Minibinder design against a bacterial uroporphyrinogen-III synthase

The target is a bacterial uroporphyrinogen-III synthase, the enzyme that closes a linear tetrapyrrole into the ring from which heme is eventually made. The site is built largely of loops, one rich in glycine, and the ends of neighboring helices, with several arginines among them.

Target sequence: MNPSLNGLTVLVTRPEHQAGPLCQLIAQHDGYAIRCPALVIGEPQNWTPALAVLDRLDRYDLAIFTSANAVDRAMPLIQQRGGIPPRLEITAIGKATAQALARYGINPSVQPAQGFTSETLLALLRFQPEVVNSQAMVIVRGEGGRGLLAETLSARGAHVDHAEVYRRKQPTTDLSALLERWQRGQIGAVVVASGESLLNLFDMLGAAGQDYLRETPLIVVSGRIQHLAAAQGCRRILIAQEASDDAILTALLHLTTPFSSSVRYTT

The starting binder is a helical protein of 82 residues that meets the site mainly through its first two helices.

Starting sequence: MSEESKKLIDYYLDQFEEYAAKNLDLDDYFNEVKSDLSKEDMEYFKEELKEILGPSYESFRERLKERGQEDALEFLEELRSS

Backbone model:
Amino acid sequence: MNPSLNGLTVLVTRPEHQAGPLCQLIAQHDGYAIRCPALVIGEPQNWTPALAVLDRLDRYDLAIFTSANAVDRAMPLIQQRGGIPPRLEITAIGKATAQALARYGINPSVQPAQGFTSETLLALLRFQPEVVNSQAMVIVRGEGGRGLLAETLSARGAHVDHAEVYRRKQPTTDLSALLERWQRGQIGAVVVASGESLLNLFDMLGAAGQDYLRETPLIVVSGRIQHLAAAQGCRRILIAQEASDDAILTALLHLTTPFSSSVRYTT
Amino acid sequence: MSEESKKLIDYYLDQFEEYAAKNLDLDDYFNEVKSDLSKEDMEYFKEELKEILGPSYESFRERLKERGQEDALEFLEELRSS
Repeated sequence: MNPSLNGLTVLVTRPEHQAGPLCQLIAQHDGYAIRCPALVIGEPQNWTPALAVLDRLDRYDLAIFTSANAVDRAMPLIQQRGGIPPRLEITAIGKATAQALARYGINPSVQPAQGFTSETLLALLRFQPEVVNSQAMVIVRGEGGRGLLAETLSARGAHVDHAEVYRRKQPTTDLSALLERWQRGQIGAVVVASGESLLNLFDMLGAAGQDYLRETPLIVVSGRIQHLAAAQGCRRILIAQEASDDAILTALLHLTTPFSSSVRYTT
Repeated sequence: MSEESKKLIDYYLDQFEEYAAKNLDLDDYFNEVKSDLSKEDMEYFKEELKEILGPSYESFRERLKERGQEDALEFLEELRSS
């Protein structure tokens, strides 16, 4: 096993706030990471609907938080608006979401006896049709989902609004400097950890960059991403043994071993 | 399967791959999936997730155990039995 990347330059496409551990691992093995996020966790497309809901939280009977991210994105805005109204009931989907609320001093007032899942939540007497009919509820979440939870509560007679407080989006970064380096053969590998990041990267690179990507060793973390990459015309795809940073590094190290002719690419 | 269902399933599969690769907490992730997917879409999601995990299922399950991710472990057991 060769422990050195021998100066391999690796494009890392994770969201910026999540790229650090892999970049550090690459550097620790004599590689050079270039950060090119293909996905940003950012502001919702339009804040207006979410803010309108948050401005009138006192008109709701229940708020349901669906992730720790939703708590962390919404709570500063709620605090700026005077905090949680005293009569608003609070619940969480999942233990980590409840713990995030606790960091803000909020204990969920409605929770299942056997854990924090949508199924156990919907089974509670609090959420039966005769109780929720005509109630106003808000689900605090990220963009992009359609909720069985929301659909079920609406079918039971609740009025359900959403406060979408973050989204996943494609960056609008100027890549001209990166493309110049790529043209000069200075990008030795690319790491992509999701299908969304792969497709975003193709969109971001334009025609010339897409040709460079197709000919550059591409490390992916699943057969699902491999199939997407092959459909885009990528010719040198290596699947990490599992979806972990250590497995990604192992795949990268195979590119730089003295006898790397044993590396098998999938197409 | 409808185009909207396919987009929703892909939305969650993309997140799974990112979360698994970063060793992030998956309990809230799987609870959100259960809150958003219809029963029919959930079955398609489970089939795709089986393909993503493949031979790595047991090592992934052990990582969840080590981190005390009880809801995610419960989902994986449902996955094995489906």

All structures and changes in binding described here are computed, not measured. Each round alters the best design so far, called the parent, and is judged against it.

Round 1. The replacement is L24F, in a binder loop where the leucine only grazes target Q18. Predicted affinity rises relative to the parent, and F24 is kept. The phenylalanine makes no lasting contact with the target. Elsewhere, binder I52 settles against target S222 while some packing on the glycine-rich loop is lost, so the contacts offer no clear explanation.

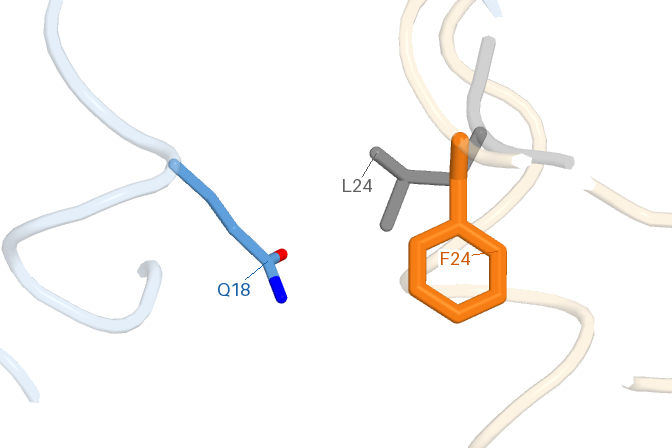
L24F beside target Q18, with the old side chain in gray, the new one in orange and target residues in blue. In every panel, a dashed line is a polar contact in that particular model; the text follows the consensus of the predictions, so the two can differ.

Round 2. E17N changes a glutamate in the binder's first helix that forms a salt bridge with target R224, hydrogen bonds to S222 and packs against S194 and I225. In the prediction, the variant looks like a far worse binder than the parent, and E17 stays. No reliable pose emerges, so the asparagine's contacts cannot be described. Being shorter and neutral, it presumably cannot stand in for a carboxylate that reaches both serine and arginine.

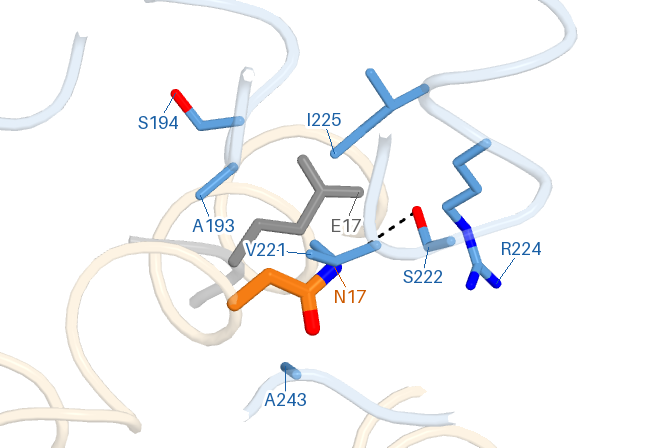
E17N with target S194, S222, R224 and I225.

Round 3. S38D alters a binder loop serine that has no persistent target contact. The modeled complex suggests tighter binding than the parent's, and D38 is carried forward. The aspartate forms a salt bridge with target R146, and binder L8 and Y11 gain packing along target G144 to R146. Pairing with this arginine probably secures the glycine-rich loop, outweighing the loss of the salt bridge between binder D36 and target R141.

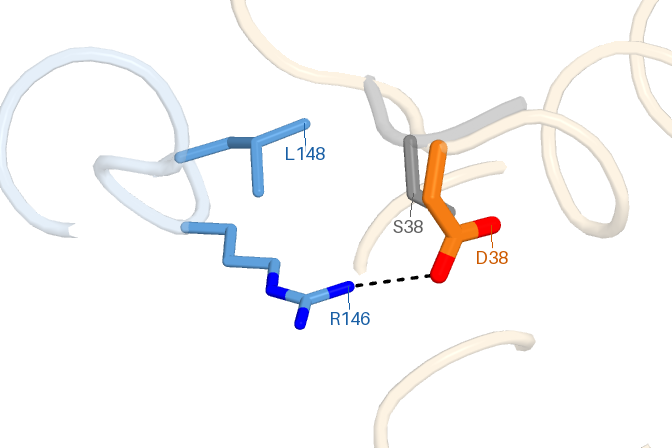
S38D with target R146 and L148.

Round 4. E17Q and D36E come together. Binder E17 holds target S222, R224 and the G195 backbone, while D36, in the second helix, hydrogen bonds to the target backbone from R146 to L148. The pair is predicted to weaken binding greatly and is dropped. The pose shifts: Q17 lies against target A193, V221 and A243, and E36 turns to T66 and R141. Either the lost charge at 17 or the extra length at 36 could be responsible.

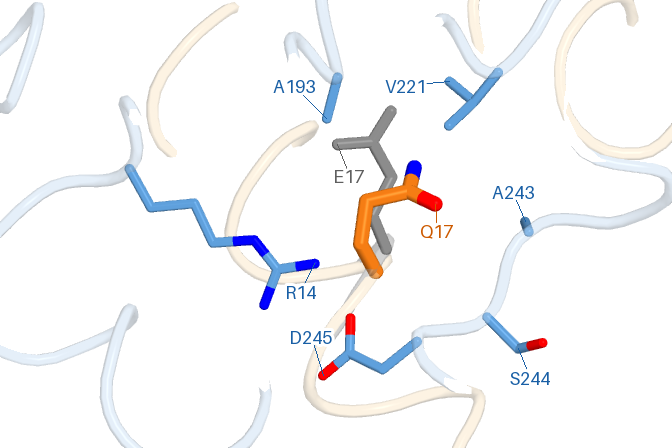
E17Q, with the old binder laid onto the new pose, near target A193, V221 and A243.

Round 5. D28N replaces an aspartate in the binder's second helix that hydrogen bonds to the backbone of target K95, A96 and T97 and to the T97 side chain. When it is introduced, computed binding is much weakened, so D28 remains. The asparagine keeps no stable contact. These target residues begin a helix, where exposed backbone NH groups favor a negative charge, which likely explains why an amide of nearly the same shape cannot substitute.

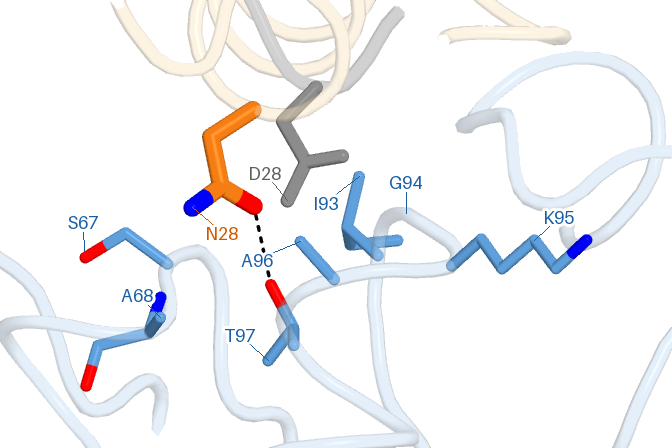
D28N with target G94, K95, A96 and T97.

Round 6. D27E lengthens the neighboring binder aspartate, which only brushes target K95. Carrying it, the binder is expected to attach less firmly, and the parent stands. The glutamate also hardly reaches K95. Binder D25 loses its packing on target A96 and other contacts shift, but nothing at position 27 itself accounts for the decline.

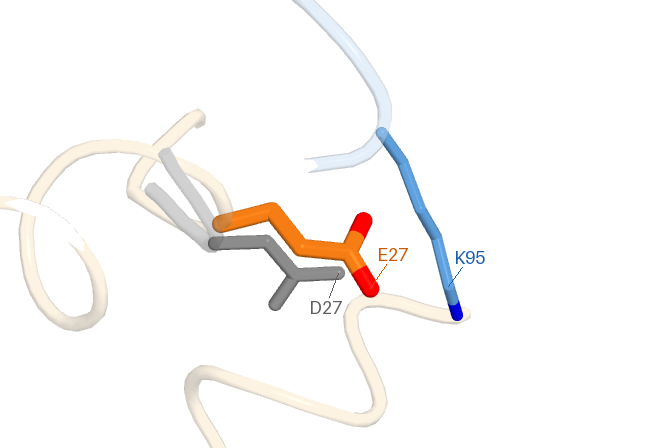
D27E beside target K95.

Round 7. L8Y replaces a leucine in the binder's first helix that rests on target G145 and R146. Modeled affinity rises over the parent's, and Y8 is adopted. The tyrosine packs on the same residues. A flat ring may cover the glycine and arginine more fully, though the unchanged partners leave that uncertain.

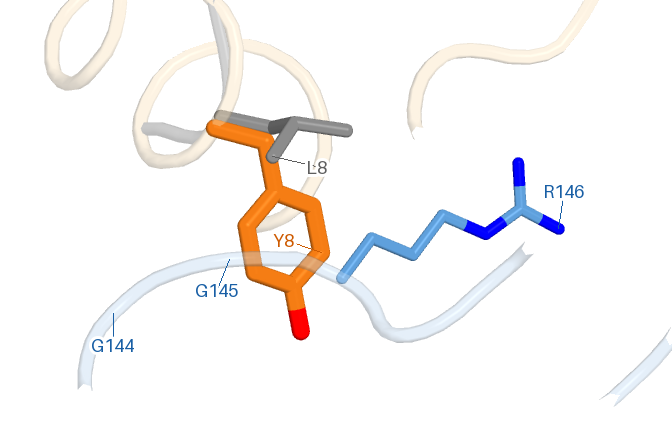
L8Y with target G144, G145 and R146.

Round 8. S35F changes a serine in the binder's second helix whose link to the target is a backbone hydrogen bond with L149. The variant is predicted to bind neither better nor worse than the parent, and S35 stays. The phenylalanine packs against target I93, T120, L121 and L122, while the L149 bond disappears. There is evidently room for a ring in the model, but the new packing may only offset what is lost.

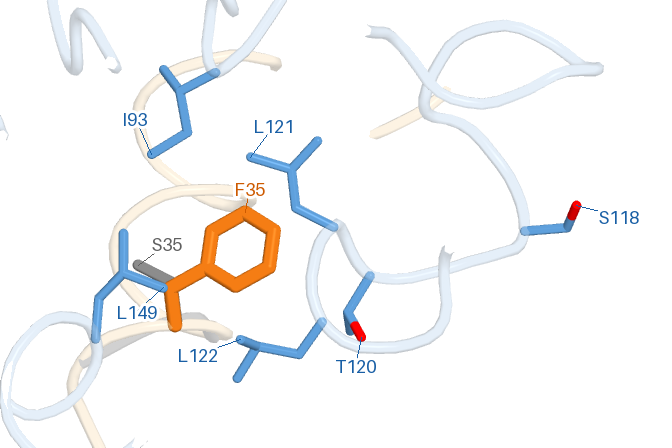
S35F with target I93, T120, L121, L122 and L149.

Round 9. D10K and Y19R both fall in the binder's first helix. D10 forms a salt bridge with target R224, and Y19 lightly touches target Q18 and R168. The model suggests that the pair loosens binding sharply, and neither is kept. K10 now sits near R224 and R19 near R168, and binder D14 loses its side-chain hydrogen bonds to the target backbone. Repulsion between positive charges is the likely cause, though the share of each replacement is unknown.

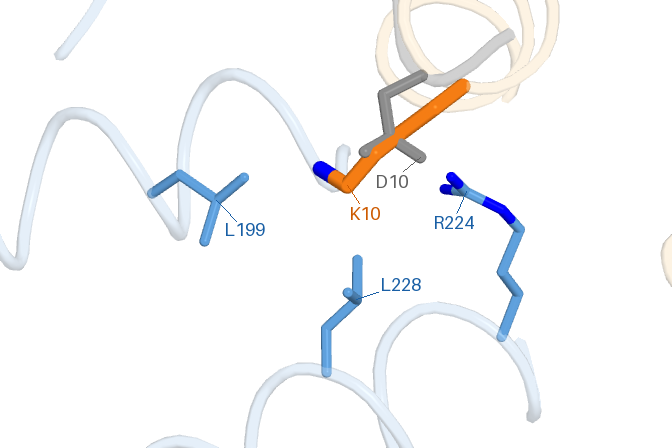
D10K with target L199, R224 and L228.

Round 10. D14L is paired with K34Q. Binder D14 hydrogen bonds to the backbone of target G195 and E196 and forms a salt bridge with R224, while binder K34 pairs with target E119. Together they greatly weaken predicted binding and are discarded. L14 packs on target G195 and L199, with hydrogen bonds through its backbone only, and Q34 moves against T117 and S118. Both salt bridges are gone. Losing a carboxylate at the start of a target helix resembles round 5, but the damage cannot be assigned to D14L alone.

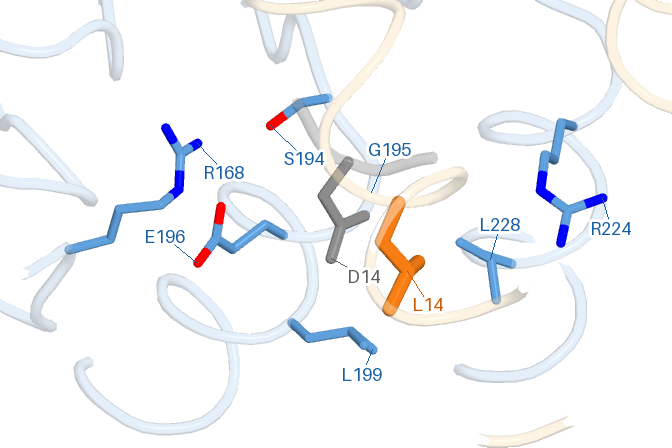
D14L with target G195, E196, L199 and R224.

Round 11. E17N is tried on the current parent, where binder E17 engages target S194, G195, S222, R224 and I225. With it introduced, modeled binding is again much weakened, and the glutamate is retained. This time there is a pose, in which N17 packs on target A193 and hydrogen bonds to its backbone, leaving S222 and R224 behind. Glutamine also lost those partners in round 4, which suggests that charge matters here as well as reach.

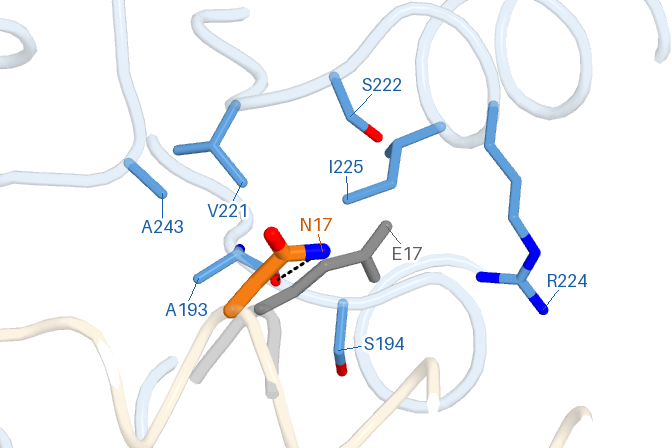
E17N with target A193, S194, S222 and R224.

Round 12. S59T adds a methyl group to a serine in the binder's fourth helix that hydrogen bonds to target E242. The binder is expected to attach about as firmly as the parent, which stays in place. The threonine makes only glancing contact with E242, so the hydrogen bond probably contributes little.

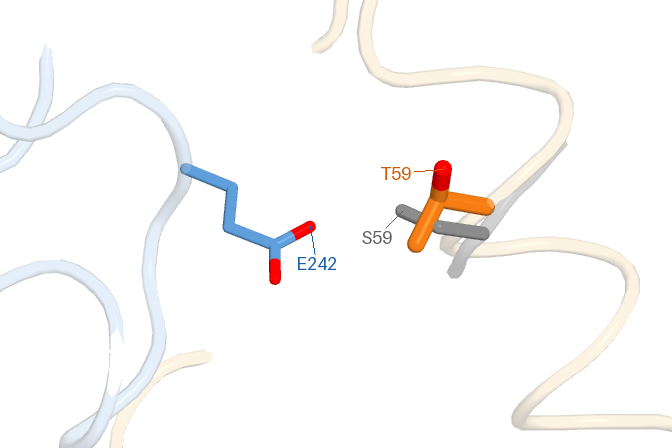
S59T beside target E242.

Round 13. Y8L restores the binder's original leucine, and E32Y changes its second helix. Y8 lies on target G145 and R146, while E32 scarcely touches target T66 and I93. Predicted affinity rises relative to the parent, and both replacements are carried forward. L8 keeps the same partners, Y32 packs on T66 and I93, and binder Y19 gains a hydrogen bond to target R168. The new design differs from the round 3 design only by E32Y, and leucine was the weaker choice at position 8 in round 7. The gain therefore points to Y32, whose ring probably suits this uncharged patch better than a carboxylate.

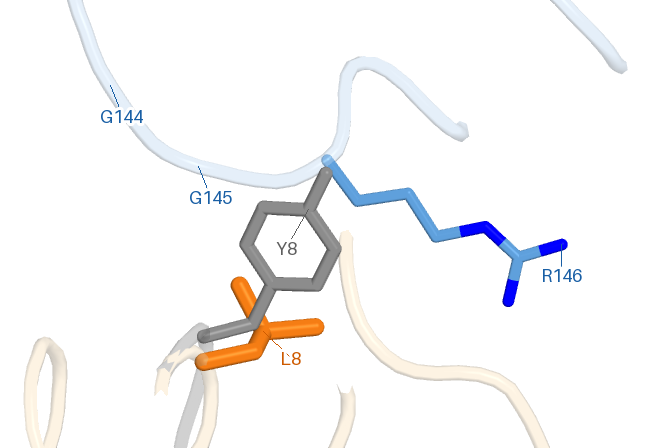
Y8L with target G144, G145 and R146.

Round 14. Y32Q replaces the binder tyrosine that packs on target T66 and I93. The variant looks, in the model, like a far worse binder than the parent, so Y32 stays. The glutamine hydrogen bonds to the T66 backbone but gives up the packing, and binder D28 and N31 also stop packing on I93. As with glutamate, a flexible polar side chain seems unable to cover this surface as the ring does.

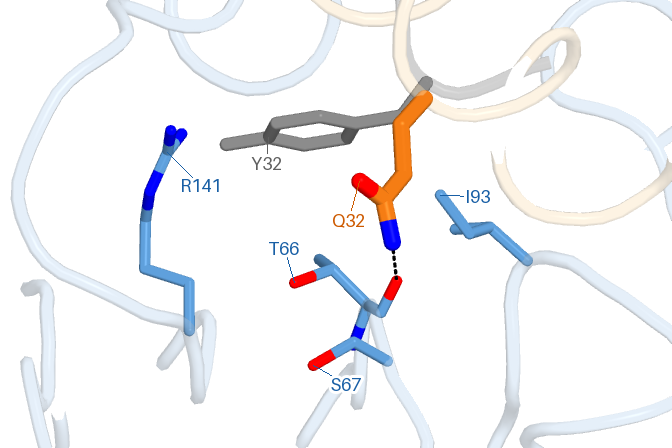
Y32Q with target T66, S67, I93 and R141.

The best design is the one from round 13, which differs from the start by L24F, E32Y and S38D. It is predicted to bind far better than the starting binder, and its interface is modeled with confidence.

Final sequence: MSEESKKLIDYYLDQFEEYAAKNFDLDDYFNYVKSDLDKEDMEYFKEELKEILGPSYESFRERLKERGQEDALEFLEELRSS

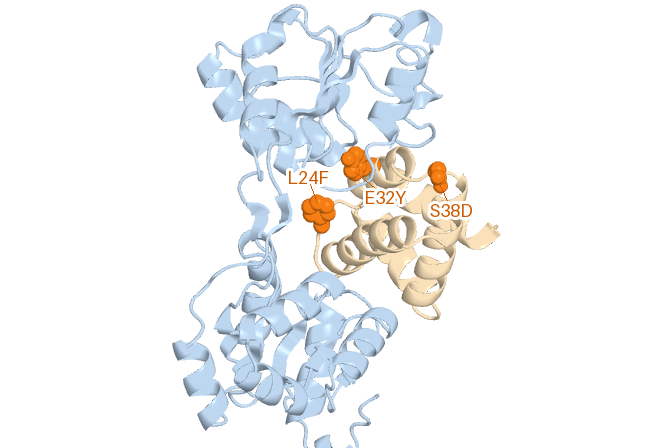
The final complex, with the target in pale blue, the binder in pale orange and the side chains that differ from the start as orange spheres.

The predictions favor a binder that presents carboxylates to this target's arginines and exposed backbone. The clearest cases are binder E17, reaching target S222 and R224, and D28, capping the helix at target K95 to T97. Binder D38 adds a useful pairing with target R146. D10 and D14 near target R224, and D36 along target R146 to L148, also appear worth keeping, although each was changed only alongside another replacement.

Among uncharged positions, the models favor tyrosine at binder 32, against target T66 and I93, and phenylalanine at 24 for reasons the contacts do not reveal. Position 8 accepts leucine or tyrosine; tyrosine did better when tested alone but was never combined with Y32. Phenylalanine at 35 and threonine at 59 bring no computed gain. The predictions argue against amides at binder 17, 28 and 32, against lengthening D27, and probably against positive charges facing target R168 and R224.